The target is a type IV restriction endonuclease Mrr domain-containing protein from Alphaproteobacteria, or possibly one domain of it. The site consists of several loops, parts of the neighbouring helices and a glycine-rich stretch near the N-terminus.

Target sequence: MSGFGSGFGPGFGPGFQRGDEAPPALLLQSLVTAGSHVSEGARIVAVTVPWLAIVGEIARDPDFLFHFAEAPRKFEEFIAGAYEEAGYEVVLTPQSGDRGRDVIASKDGFGSVRILDQVKAYSPGRLVGHDELRAMLGVLAGDQNASKAVITTTSAFRPGVLTSPEFTKFMPYRMELKDGPALLTWLAELRKPKAPQ

The binder is a 118-residue nanobody (VHH), which starts as: DVQLVESGGGLVQPGGSLRLSCVASGFTFSEYWMGWVRQAPGKGLEWVSEIDSSTGTDYADSVKGRFAISRDNAKNTLYLQMNRLKPEDTAVYYCARGELFDGTFGYAGQGTQVTVSS

A model of the two together, with the target as the first chain:
């Protein structure tokens, strides 16, 4: 929906500043099912019922995305689930020790790809900026098998990064930025009934 | 209603300084990134600077090192300190509120005139 950016009004914020509010119950549940472990982390094999419920909540109220600021690991699980639903082989990296690569999504075979996604669960009005993008370019350069770096955020990117030749020369094929509206569009596409195969 | 009211413009000599203020109402100021855009006579809008809710900042190359953006969330006020002003800085300066989910401005005030001439 083209109006999502303008539809986010004032008056919401992280729930934890208000003391007695608990995180939404959905964020206390596992969002993905792990299978085997590999050297880079846990292989994700399925999304869970809570994952599907969160997609529904976000569709009804995009402001739900900002709850992830209080549970950043859950946003990593959520994005890993999105890649799994998109048909990628997914590895969710450990919560510590693997800075710059939260989700690794790959497809093998002819034209194989390896995507490194760094997830940023920011509070409202906090922008992802130059330092985050530069750090991700470093991660991309350090992984000789990587096809593309992605930064996925609940919020938005600083206007200057979207027009800077420093970063745009890598877009869209080597670097991709997913803000809240891009994520919402992606989730909507993932939930469409597939044509019979 | 979102309202943004700019002030502090005026006539100043090259090399001088001005401080613009923008008082915001109708929304939770502390949760929005904010910025300044300007329009020189006969020109289109030019982004000048922005500041996010965690006080991270960015500037257009033409003003970097001379202008400083800041905010006071207790007063719902955005500021632009403009130093070493040049004739090229002559413009109407608009305070603008950013959209929460993209890098665009959704609202702007009425503007304040800044004129730099000898």

All structures and binding effects here are computed rather than measured, and they may be mistaken. Residues are numbered sequentially along each chain, not by an antibody scheme. Each trial is made from, and compared with, the best design so far, called the parent.

Trial 1 makes the substitution Trp33→Phe in the binder's first hypervariable loop, where the tryptophan rests against the target's Leu127 and Pro159. Relative to the parent, it greatly weakens the predicted association. The variant cannot be placed reliably on the target, which suggests that the smaller ring does not replace the broad surface of the indole. Trp33 stays.

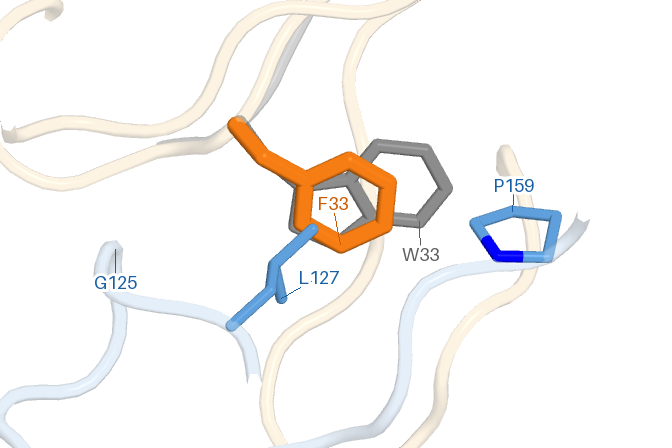
Trp33→Phe, with the old side chain in gray, the new one in orange and target residues Gly125, Leu127 and Pro159 in blue. Dashes in these pictures mark polar contacts in a single prediction; the text goes by what most predictions agree on, which may be fewer bonds.

In trial 2 the binder is changed by Glu50→Trp, just before its second loop. The glutamate forms a salt bridge with the target's Arg158 and touches Pro159. What follows for modelled binding is severe impairment, and no dependable complex emerges. Tryptophan removes the charge and adds bulk, and either could be responsible.

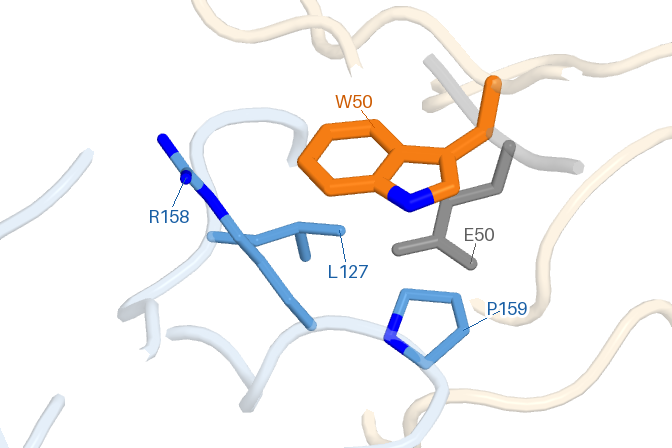
Glu50→Trp beside target residues Leu127, Arg158 and Pro159.

Trial 3 tests Thr28→Ile, at a first-loop position with no persistent target contact. The variant is predicted to be affinity-neutral. Isoleucine finds no steady partner either, so its extra hydrophobic surface probably goes unused, and the parent is unchanged.

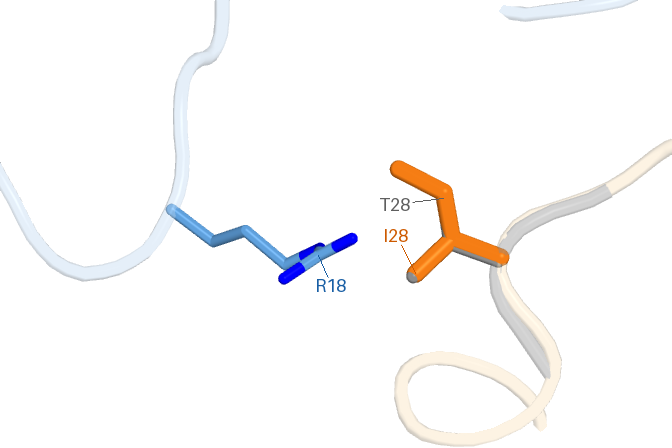
Thr28→Ile near target Arg18, with the old binder laid onto the new pose.

Trial 4 introduces Phe101→His in the third loop, where the phenyl ring lies against the target's Phe66, Thr154, Gly180 and Pro181. The substitution strengthens the computed association. The binder shifts, and histidine meets target Pro62, Phe66 and Pro181 while hydrogen bonding to Asp63; binder Glu50 loses its contact with target Pro159. A ring that can both pack and hydrogen bond seems to suit this partly polar patch. His101 is carried forward.

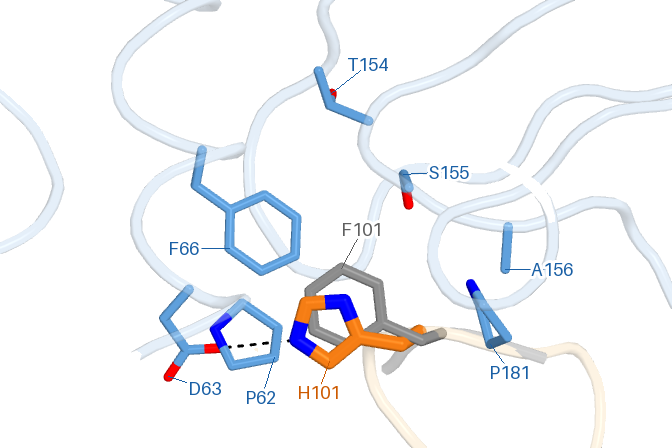
Phe101→His among target residues Pro62, Asp63, Phe66, Thr154 and Pro181.

Trial 5 changes the second loop by Asp52→Gln. The aspartate contacts the target's Arg126, Leu127 and Arg158, with a hydrogen bond to the Leu127 backbone and a salt bridge to Arg158. Predicted binding is heavily impaired, and the variant has no well-defined placement. Glutamine is neutral and longer, so it probably sacrifices both the charge pairing and the hydrogen-bond geometry.

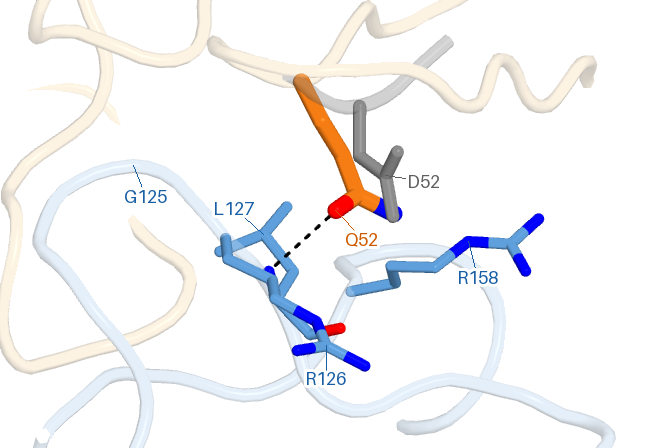
Asp52→Gln with target residues Gly125, Arg126, Leu127 and Arg158.

Trial 6 combines Glu50→Asn and Ser53→Thr. In the parent, Glu50 pairs with target Arg158, while Ser53 sits against target Gly125 and hydrogen bonds to the backbone from Pro124 to Arg126. The pair sharply reduces expected affinity, leaving no trustworthy arrangement to inspect. The lost charge is a plausible cause, as is a branched side chain so close to the target backbone, but the two cannot be separated.

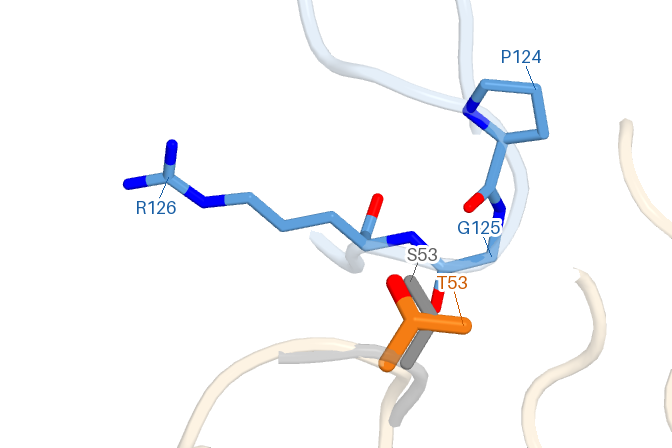
Ser53→Thr by target Pro124, Gly125 and Arg126, with the variant laid onto the parent's pose.

Trial 7 makes Asp58→Leu just after the second loop, where the aspartate only grazes the target's His130, Arg158 and Gly160. The modelled association is far weaker than the parent's, and the binder's position becomes uncertain. Such light contacts do not explain so large a loss, although an acid near target Arg158 may help electrostatically.

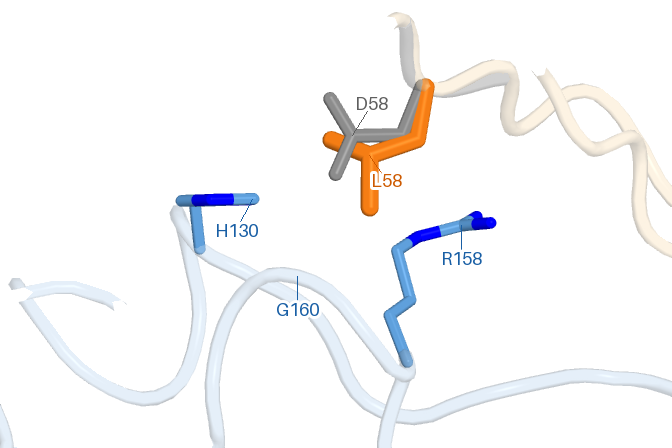
Asp58→Leu near target His130, Arg158 and Gly160, with the variant laid onto the parent's pose.

In trial 8 the substitution is Ser53→Asn, replacing the serine that bonds to the backbone of target Pro124, Gly125 and Arg126. The predicted result is impaired binding. Asparagine keeps most of these interactions but loses the side-chain bond to Gly125, and the binder moves. New contacts from binder Tyr32, Leu45 and Glu50 to target Gly15, Phe4 and Pro159, respectively, do not compensate. The small hydroxyl probably fits this loop more closely, and Ser53 stays.

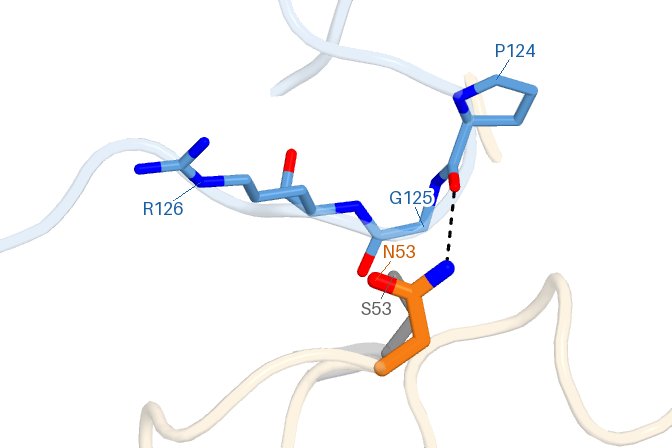
Ser53→Asn by target Pro124, Gly125 and Arg126, with the old binder laid onto the new pose.

Trial 9 pairs Glu31→Asn in the first loop with Asp102→Thr in the third. Glu31 shares a main-chain hydrogen bond with target Gly125, and Asp102 brushes target Ala156 and Asp179. The variant is computed to be affinity-enhancing. In a shifted pose, Asn31 keeps the main-chain bond, adds a hydrogen bond to the target's Phe16 backbone and touches Pro124, while Thr102 rests on target Pro181. Binder Glu50 regains target Pro159, and binder Leu100 leaves target Pro124. The new contacts may help, as may removing an acid near target Asp179, but neither substitution can be credited alone. Both pass into the parent.

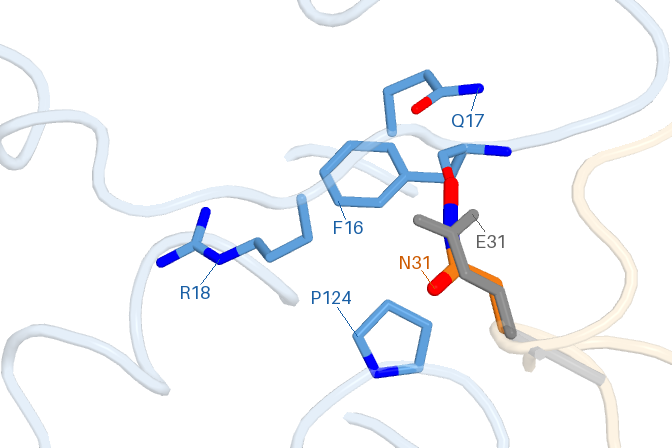
Glu31→Asn with target residues Phe16, Gln17, Arg18 and Pro124.

Trial 10 makes Glu50→Asp, shortening the acid that pairs with target Arg158 and lies against Pro159. Relative to the parent, this strengthens the predicted association. Aspartate makes the same contacts, so they do not explain the gain; perhaps the shorter chain holds its charge in place with less strain. Asp50 is carried forward.

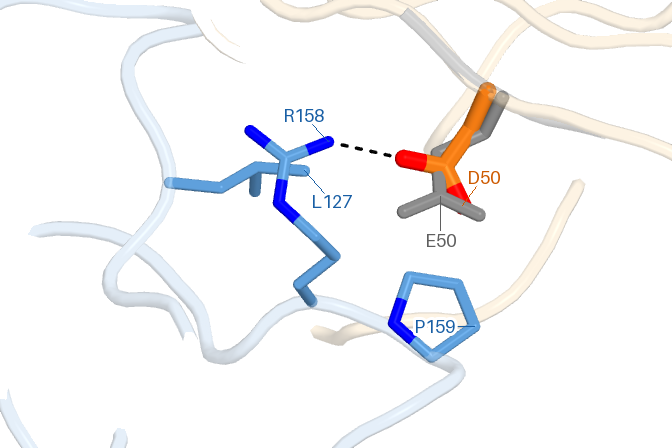
Glu50→Asp beside target residues Leu127, Arg158 and Pro159.

In trial 11 the binder receives Asp50→Thr and Ser54→Tyr. Asp50 engages target Arg158 and Pro159, and Ser54 leans on target Arg126. A large impairment of modelled binding follows. Tyr54 still meets Arg126, but Thr50 only skims target Leu127 and Pro159. Target Arg158 loses its salt bridges to both binder positions 50 and 52, along with a hydrogen bond to the binder's Gly56 backbone. This points to the missing acid, although the tyrosine may contribute.

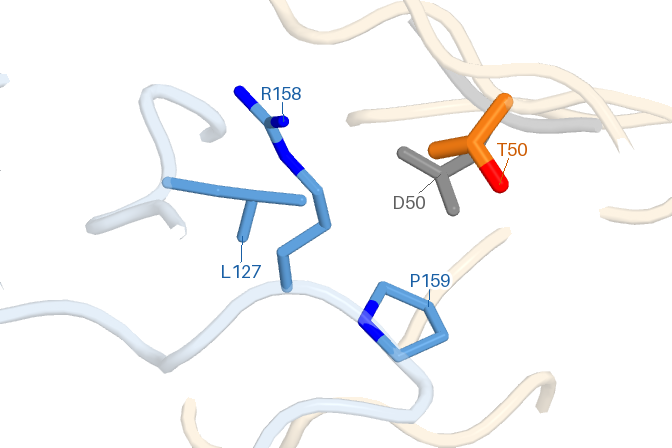
Asp50→Thr beside target residues Leu127, Arg158 and Pro159.

Trial 12 tests Asn31→Phe, where the asparagine bonds to the backbones of target Phe16 and Gly125 and touches Pro124. The change is neutral for predicted affinity. Phenylalanine gives up the Phe16 bond, lies against target Gln17 and Pro124, and keeps the main-chain bond to Gly125. Binder Asp58 also gains a hydrogen bond to target His130. Either these gains offset the lost bond or that bond matters little. The parent keeps Asn31.

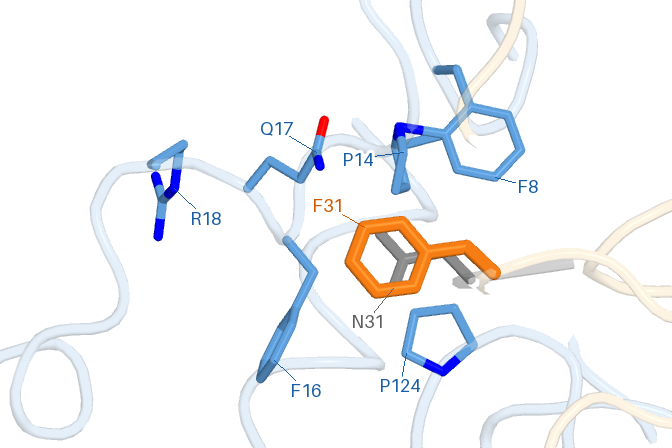
Asn31→Phe among target residues Phe8, Pro14, Phe16, Gln17, Arg18 and Pro124.

Trial 13 makes Asp52→Asn, exchanging acid for amide at the residue that touches target Arg126, bonds to the Leu127 backbone and pairs with Arg158. The computed association weakens greatly. Asparagine retains only the Arg126 contact, and binder Ser53 loses its bond to that residue's backbone. Since the size hardly changes, and neutral glutamine also fares badly, the carboxylate itself appears to be what matters.

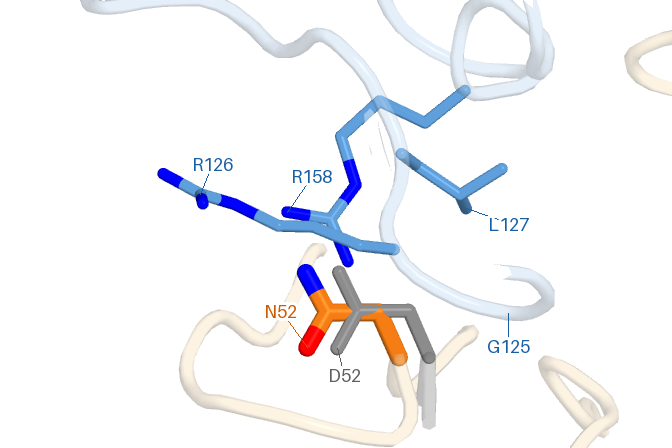
Asp52→Asn with target residues Gly125, Arg126, Leu127 and Arg158.

Trial 14 changes the binder by Thr28→Asn, where the threonine now lightly brushes target Phe16 and Gln17. No net effect on binding is predicted. Asparagine makes no lasting contact, while binder Asp58 again bonds to target His130. With hydrophobic and polar replacements both tolerated, position 28 seems peripheral, and Thr28 stays.

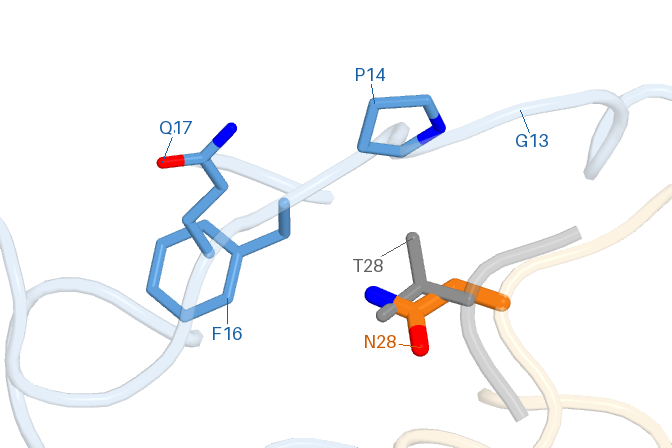
Thr28→Asn near target residues Gly13, Pro14, Phe16 and Gln17.

Trial 15 combines Phe27→Pro and His101→Arg. Phe27, in the first loop, scarcely reaches target Pro14. His101 now nestles among target Phe12, Pro62, Leu65, Phe66 and Pro181 and bonds to the Thr154 backbone. The variant lowers expected affinity. Pro27 has no steady contact, and Arg101 trades the ring's interactions for a salt bridge to target Asp63. As the pose shifts, binder Asp58 engages target His130 and binder Leu100 moves from target Phe66 to Pro124, while binder Asn31 and Asp50 lose their packing contacts. The salt bridge may be a poor exchange for a fitted ring, but proline could also distort the first loop. Neither is kept.

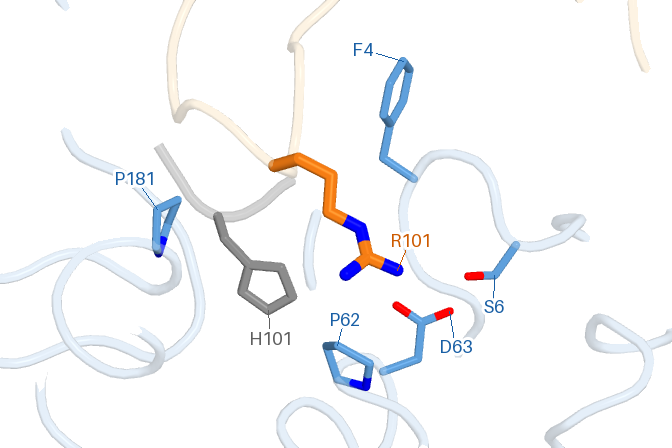
His101→Arg near target Phe4, Ser6, Pro62, Asp63 and Pro181, with the old binder laid onto the new pose.

Trial 16 makes Gly106→Tyr near the end of the third loop, where the glycine has only marginal contact with target Ser6. Relative to the parent, the predicted association weakens. Tyrosine bonds to the backbone of target Pro10 and rests on Gly11, so added contacts alone do not account for the result. The loop may need glycine's freedom, or holding this probably flexible target segment may carry a cost.

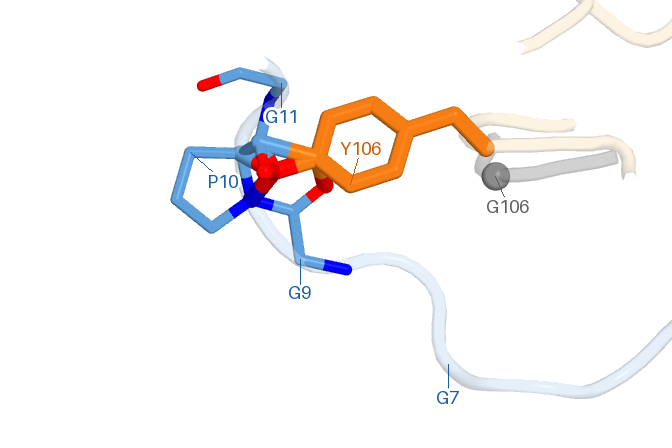
Gly106→Tyr alongside target residues Gly7, Gly9, Pro10 and Gly11.

In trial 17 the binder is changed by Ile51→Val, between its two acids at 50 and 52, where the isoleucine just grazes target Arg158. Modelled binding shows no net change. Valine grazes the same residue, and the bond from binder Asp58 to target His130 reappears. This side chain probably serves the nanobody's fold more than the interface, and Ile51 stays.

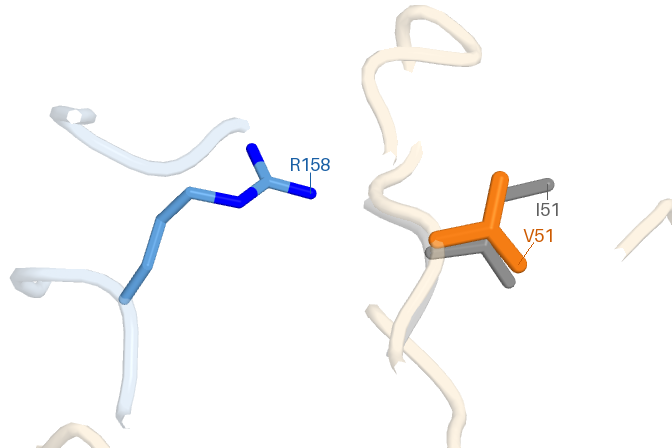
Ile51→Val near target residue Arg158.

The best design overall is the variant from trial 10, which carries Glu31→Asn, Glu50→Asp, Phe101→His and Asp102→Thr. It ranks far above the start in predicted binding, and its interface is modelled with confidence.

Its sequence is: DVQLVESGGGLVQPGGSLRLSCVASGFTFSNYWMGWVRQAPGKGLEWVSDIDSSTGTDYADSVKGRFAISRDNAKNTLYLQMNRLKPEDTAVYYCARGELHTGTFGYAGQGTQVTVSS

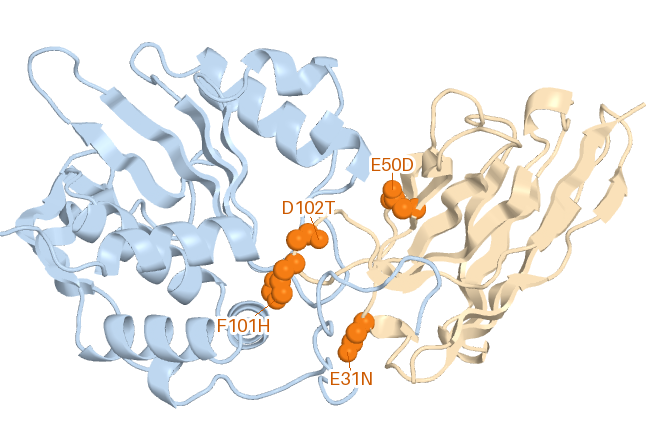
The whole final complex, with the target in pale blue, the binder in pale orange and the side chains that differ from the start as orange spheres.

Above all, the predictions favor short acids around target Arg158. Aspartate ranks best among the residues tried at binder positions 50 and 52, and Asp58 is worth keeping despite its modest contacts. Every variant that removes one of these charges falls far behind its parent, though some carry a second substitution. Next to this cluster, the predictions favor the large ring of binder Trp33 over target Leu127 and Pro159, and the small hydroxyl of binder Ser53 against the target backbone from Pro124 to Arg126.

At the patch around target Pro62, Phe66 and Pro181, they favor a compact polar ring, histidine, at binder position 101, flanked by Leu100 and Thr102. The benefit of Thr102 is seen only together with Asn31, and phenylalanine serves about as well at position 31, where the main-chain bond to target Gly125 persists with every side chain tried. Binder positions 28 and 51 tolerate the substitutions tested.

The changes to avoid in the binder are neutralizing the acidic cluster, shrinking Trp33, enlarging Ser53 and placing a bulky residue such as tyrosine at 106, along with the combination of Pro27 and Arg101. Extra contacts with the target's glycine-rich N-terminal stretch do not by themselves signal better predicted binding.